# Substitutions in a nanobody designed against a bacterial MoaD family protein

Target, a bacterial MoaD family protein or one domain of it: MDMKVKFFAYIRDYTNSREIEFGYCKTVRELLQRLCKKYGQKFKDRVFKGEELSGEVLILVNGRDIVHLNHLNTTLNEDDEICIFPVIAGG

Starting nanobody (VHH): EVQLVESGGGLVKPGGSLRLSCAASGFSIINYALAWFRQAPGKEREFVSAILPEDVTFYADSVKGRFTISRDNAKNSLYLQMNSLRAEDTAVYYCAAGSLRGLFISDPNSYSYWGQGTLVTVSS

The two are predicted to dock like this:
């Protein structure tokens, strides 16, 4: 069963997709690392700063920001829906 | 001043339909998480449905297939179409808006702006 990954706003400029079905990943870290491999350095620069999240994107798993879960170590299920939003400045 | 104002509540027979509206003012809804919650007498406020930017939707299991959440960014408004209503749907319905940062869609504490509610009564 594939996970759904949705991309929003300028993030779509790097993925050229609104939504993809993606093979199972155990954690958010694994998912993001594989997405970075798929989409390249410009996507990676928005998502990571070194080994940690950059703070430039919001990652929701089934409508929950991973800050309420286990951050990059958040475990995933095969039918999960992941949304990747940009952090919106001005607020 | 930020306001959310619900309308469209009323008395309806089981199996009937109602459409709730929520008009927002003082802010643009376009980048907010928007939600409907409901509260029956003597019970805690419960999650009904949420809609995120670009119309990503979520529903409580008890309303899936019967309720449809929608939004109109041009009118700065949120809607809930309620079909196949049951006695258990009787409650005060609240619209709410919250930031995507730190969102937990089913937690009332994720939402900073609330309407005052509209009563829906489903009764013979």
């Amino acid at each position: 069963m594939d996970m759904k990954v949705k991309f929003f706003a300028y993030i779509r400029d790097y993925t050229n997709s609104r939504e993809i079905e993606f093979g199972y990943c155990k954690t958010v870290r694994e998912l993001l690392q594989r997405l970075c491999k798929k989409y390249g350095q410009k996507f990676k620069d928005r998502v990571f700063k070194g080994e940690e999240l950059s703070g430039e994107v919001l990652i929701l798993v089934n409508g929950r920001d991973i800050v309420h879960l286990n951050h990059l170590n958040t475990t995933l299920n095969e039918d999960d829906e992941i949304c990747i939003f940009p952090v919106i400045a001005g607020g | 001043e930020v306001q959310l104002v619900e309308s469209g509540g009323g008395l309806v027979k089981p199996g009937g339909s109602l459409r709730l509206s929520c008009a927002a003012s003082g802010f643009s809804i376009i980048n907010y998480a928007l939600a409907w919650f409901r509260q029956a007498p003597g019970k805690e406020r419960e999650f009904v449905s949420a809609i995120l930017p670009e119309d990503v939707t979520f529903y409580a299991d008890s309303v899936k297939g019967r309720f449809t959440i929608s939004r109109d960014n041009a009118k700065n408004s949120l809607y809930l179409q309620m079909n196949s209503l049951r006695a258990e749907d009787t409650a005060v319905y609240y619209c709410a808006a919250g930031s995507l940062r730190g969102l937990f869609i089913s937690d009332p504490n994720s939402y900073s702006y609330w309407g005052q509610g509209t009563l829906v009564t489903v009764s013979s």

The site on the target comprised strand residues K6, F8, L58, L60, E81, C83 and F85, loop residues G55, N62 to D65, V87 and I88, and helical V67 and H68. Numbering is sequential along each chain and follows no antibody scheme. All structures and binding effects were computed, and however plausible, they remain unmeasured predictions. Each design was built on and compared with the baseline, the best design up to that point.

(1) P53G+F58S+L103D altered CDR2 residues P53, which rested on target F85, and F58, which lay against target N62 and G63, along with CDR3 residue L103, whose backbone hydrogen-bonded to that of target D65. The design was a far poorer predicted binder. It could not be placed reliably on the target, and no single substitution could be blamed.

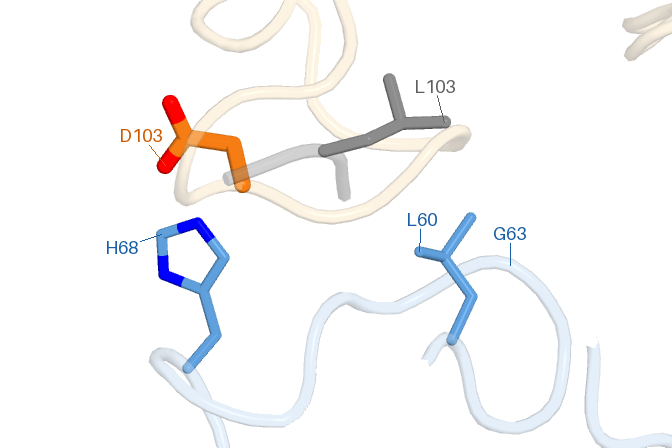
L103D laid onto the earlier pose, with the old side chain gray, the new one orange, and target L60, G63 and H68 blue. Each close-up shows one of several predicted models, with close polar atoms joined by dashes; the text counts only contacts that most of the models share.

(2) F104D replaced a CDR3 phenylalanine that leaned on target R64. It was predicted to stabilize the complex and entered the baseline. Aspartate kept that contact and added a salt bridge, suggesting that the arginine was better matched by a polar partner than by an aromatic ring.

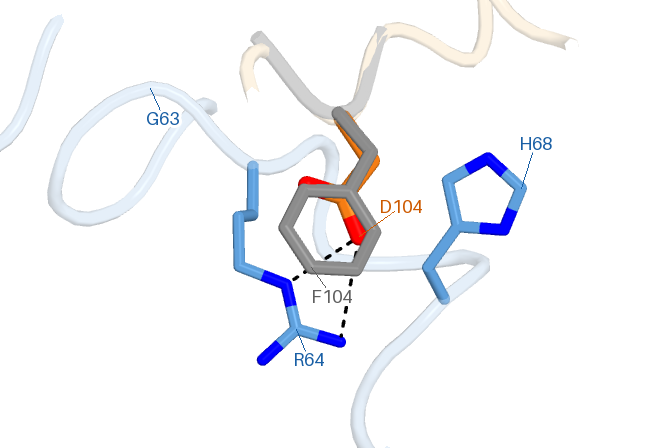
F104D with target G63, R64 and H68.

(3) In CDR3, L100F+I105D changed L100, which contacted target F85, and I105, which met target G63 through packing and a backbone hydrogen bond. The pair was expected to hurt greatly. No dependable binding mode emerged; added bulk at 100 or a poorly solvated charge at 105 may have been responsible.

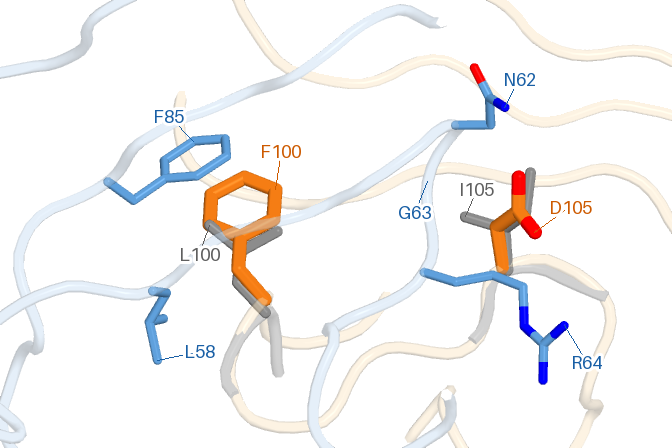
L100F+I105D with target L58, G63 and F85.

(4) L52V+G102S+D104Q affected L52, which grazed target L60, G102, whose backbone hydrogen-bonded to target D65 and H68, and D104, the partner of target R64. The combination was predicted to be strongly deleterious. The nanobody's placement was uncertain. Serine may have crowded a space suited to glycine, but its effect was not isolated.

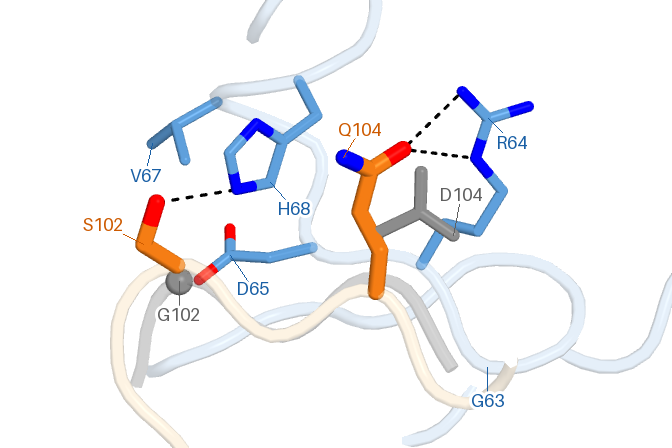
G102S+D104Q with target R64, D65 and H68.

(5) P53L exchanged the proline resting on target F85 for leucine. The result was a poorer predicted binder. Leucine reached target F8 as well as F85, so the contacts did not explain the decline.

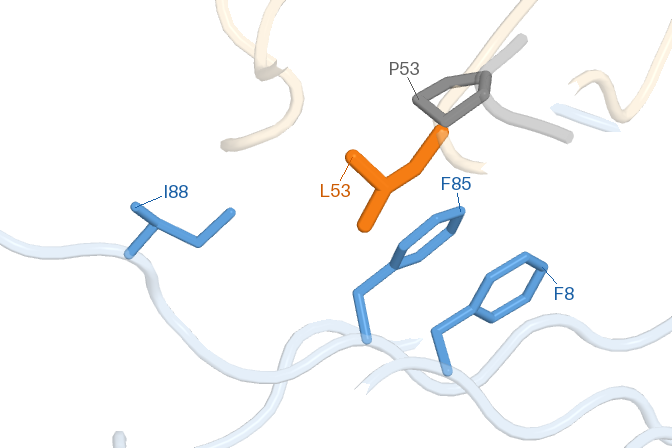
P53L with target F8, F85 and I88.

(6) L52R+G102I+L103F enlarged L52, at the edge of target L60, and the G102 and L103 segment, whose backbone bonded to target D65 and H68. It was predicted to destabilize the complex severely. The model gave no trustworthy interface, possibly because the larger side chains kept CDR3 from approaching the target loop.

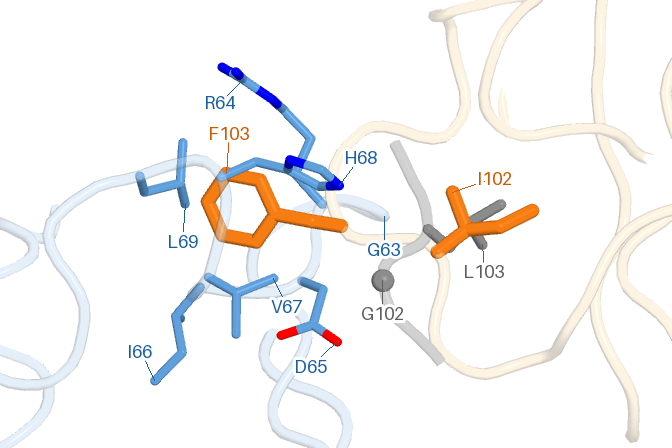
G102I+L103F overlaid on the earlier pose, with target D65, V67 and H68.

(7) F58I+D104R replaced the ring lying on target N62 and G63 and the aspartate paired with target R64. Together they were expected to hurt substantially. New contacts could not be assigned. Repulsion between binder R104 and target R64 was plausible, though losing the ring could also have mattered.

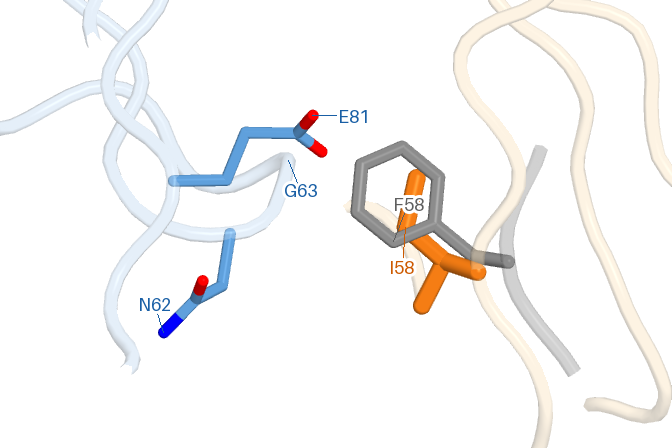
F58I with target N62, G63 and E81.

(8) R101G+L103F changed R101, which touched target L58, and L103, the backbone partner of target D65. This design was a much poorer predicted binder. Its orientation on the target was unresolved, leaving both the lost arginine side chain and the added ring as possible causes.

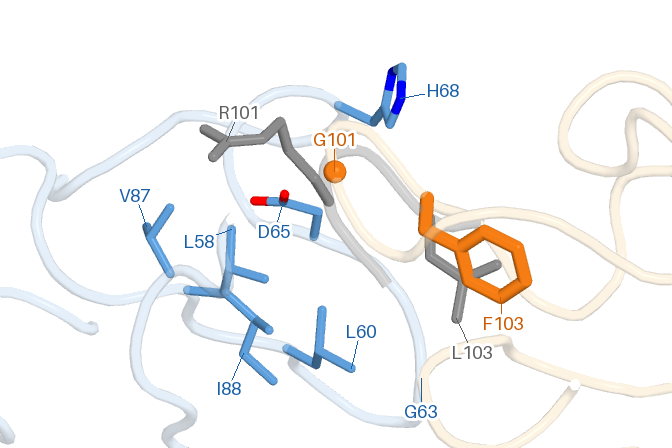
R101G+L103F with target L58, L60, D65 and V87.

(9) L103F was next made alone, at the residue hydrogen-bonded to target D65. It was predicted to be highly deleterious. The backbone bond persisted, so the contacts offered no explanation, although the ring may have fitted poorly. This substitution could therefore have accounted for much of the loss in designs 6 and 8.

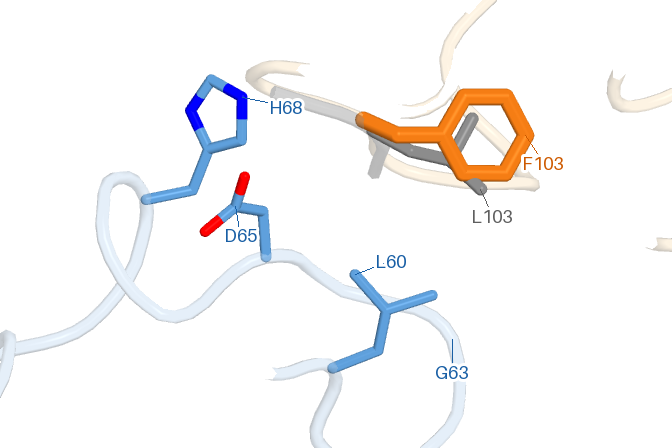
L103F with target L60, G63, D65 and H68.

(10) G102H+L103D placed a ring and a charge in the segment whose backbone engaged target D65 and H68. The pair was predicted to destabilize the complex greatly. No reliable arrangement was found, consistent with crowding at 102, a misplaced carboxylate at 103, or both.

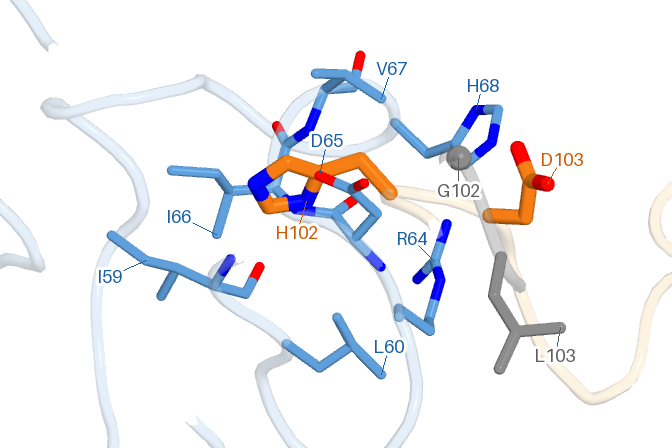
G102H+L103D overlaid on the earlier pose, with target L60, D65 and H68.

(11) E54G+L103I+S106T altered E54, which contacted target F8 and formed salt bridges with target R12 and R18, L103, bonded to target D65, and S106, which had no consistent contact. The design was a better predicted binder and became the baseline. G54 lost the salt bridges and only brushed target F8, while T106 still made no lasting contact. I103 kept the backbone bond and gained packing against target L60. That hydrophobic fit may have contributed, but the substitutions were not tested separately.

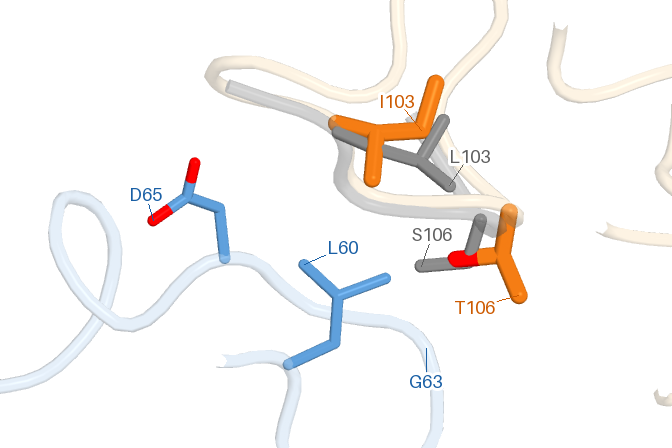
L103I+S106T with target L60, G63 and D65.

(12) In CDR2, V56L+F58Y modified V56, then touching target F8 and C83, and F58, against target N62 and G63. The pair was predicted to be beneficial and was carried forward. L56 additionally reached target F85, while Y58 lay against target G63 and E81 and hydrogen-bonded to the latter. Elsewhere, binder L100 gained contact with target L58, and binder P53 left target F85. Fuller coverage of the nonpolar strand surface, the new hydroxyl, or both could explain the gain.

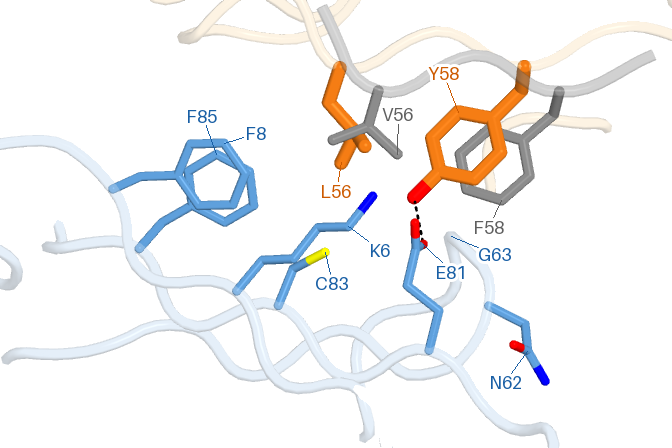
V56L+F58Y with target F8, G63, E81, C83 and F85.

(13) L56R+R101T replaced the leucine covering target F8, C83 and F85 and the arginine touching target L58 and V87. The change was expected to hurt severely. R56 kept target F8 and formed a salt bridge with target E81, but left C83 and F85 and approached the like charge of target K6. T101 retained only target L58. Binder Y58 and L100 also lost their packing on target E81 and L58, respectively. Lost packing and repulsion probably outweighed the new ion pair.

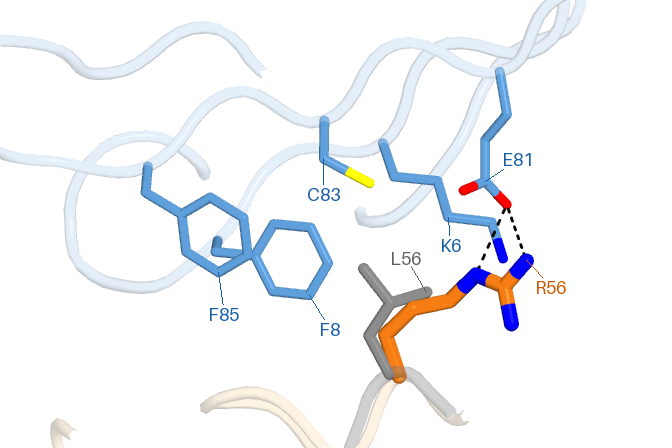
L56R with target K6, F8, E81, C83 and F85.

(14) D104Q substituted an uncharged amide for the aspartate salt-bridged to target R64. It was predicted to be about neutral, and the baseline kept D104. Glutamine hydrogen-bonded to target R64 and lay against both it and H68, apparently compensating for the salt bridge. This pointed toward L52V or G102S as the problem in design 4, although the baseline had since changed.

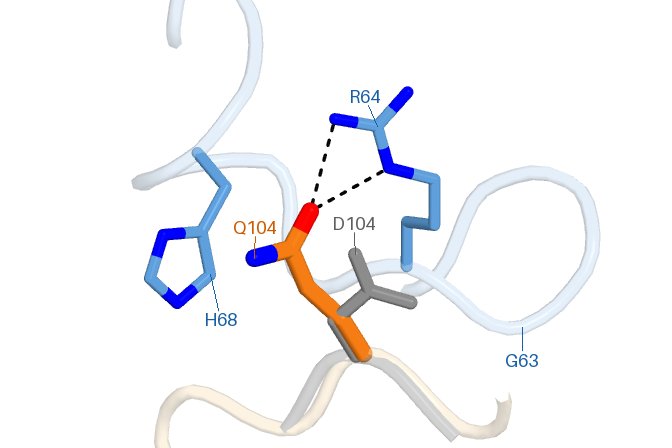
D104Q with target G63, R64 and H68.

(15) D104Y put tyrosine in place of the same partner of target R64. It was predicted to destabilize the complex. The ring touched the arginine without a salt bridge or hydrogen bond, as the original phenylalanine had, supporting a preference for a polar interaction here.

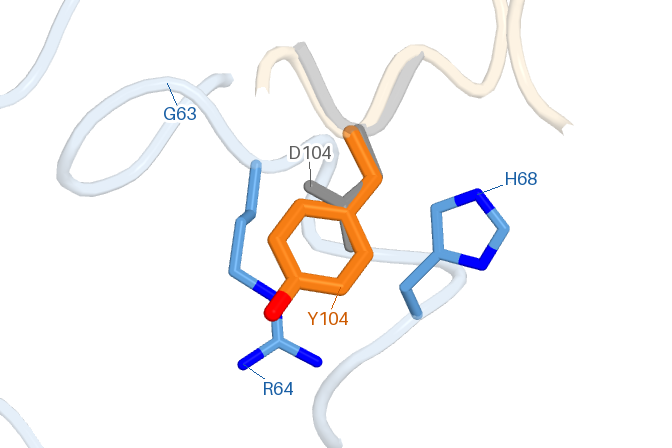
D104Y with target G63, R64 and H68.

(16) L100W+D104N changed the leucine contacting target L58 and F85 and the aspartate facing target R64. A far poorer predicted binder resulted, with no well-defined interface. Because another amide had been tolerated at 104, the bulky tryptophan was the likelier cause.

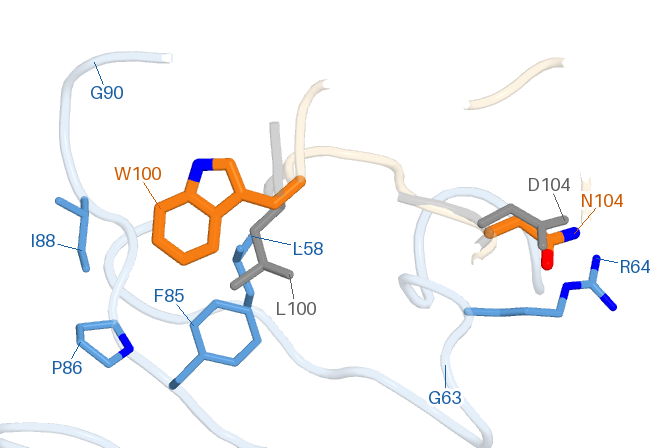
L100W+D104N with target L58, R64 and F85.

(17) G102F+I103N+D104E rewrote the CDR3 stretch that hydrogen-bonded to target D65 and H68, touched target L60 and paired with target R64. It was predicted to be strongly deleterious. The complex could not be modelled with confidence. Bulk at 102 and lost hydrophobicity at 103 seemed likelier causes than the conservative change at 104.

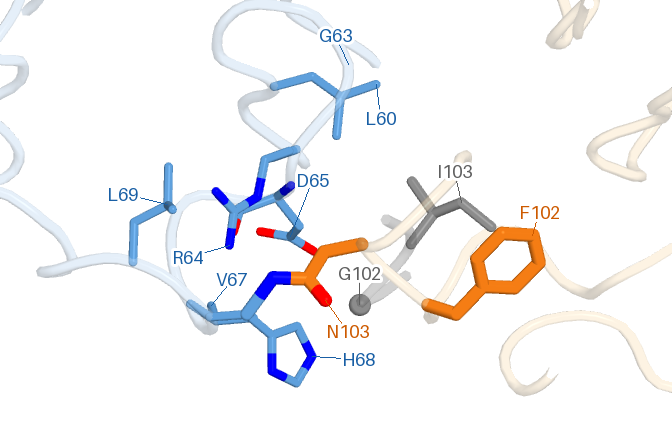
G102F+I103N with target L60, D65, V67 and H68.

Design 12 was the best overall and a far better predicted binder than the starting nanobody. It carried E54G+V56L+F58Y+L103I+F104D+S106T, and its interface was modelled with confidence.

Final sequence: EVQLVESGGGLVKPGGSLRLSCAASGFSIINYALAWFRQAPGKEREFVSAILPGDLTYYADSVKGRFTISRDNAKNSLYLQMNSLRAEDTAVYYCAAGSLRGIDITDPNSYSYWGQGTLVTVSS

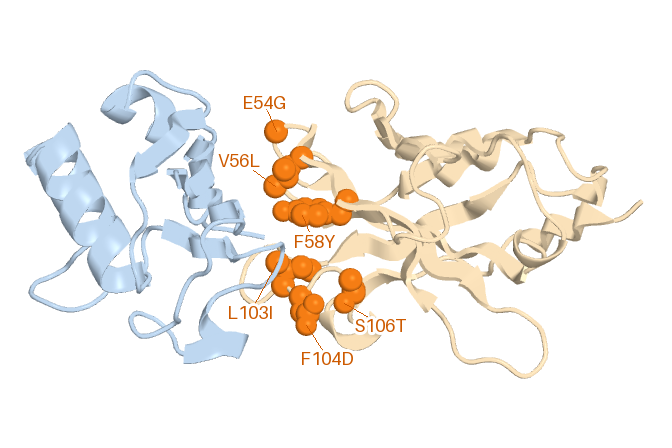
The final complex, with the target pale blue, the binder pale orange, and side chains that differ from the start as orange spheres.

The predictions favored a CDR3 whose backbone at 102, 103 and 105 hydrogen-bonded to target G63, D65 and H68. The preferred residues were glycine at 102, isoleucine at 103 against target L60, and aspartate or glutamine at 104 as a polar partner for target R64. Binder I105 remained on target G63, L100 and R101 covered target L58, F85 and V87, and N31 in CDR1 touched target I88. In CDR2, the favored combination was leucine at 56 across target F8, C83 and F85, with tyrosine at 58 bonding to target E81. The salt bridges of binder E54 appeared dispensable.

The predictions disfavored phenylalanine at binder position 103, phenylalanine or tyrosine at 104, and leucine at 53. They also argued against replacing G102, shortening R101, or introducing aromatics at 100, polar residues at 103 or charges at 56 and 105, although that evidence came only from combined substitutions.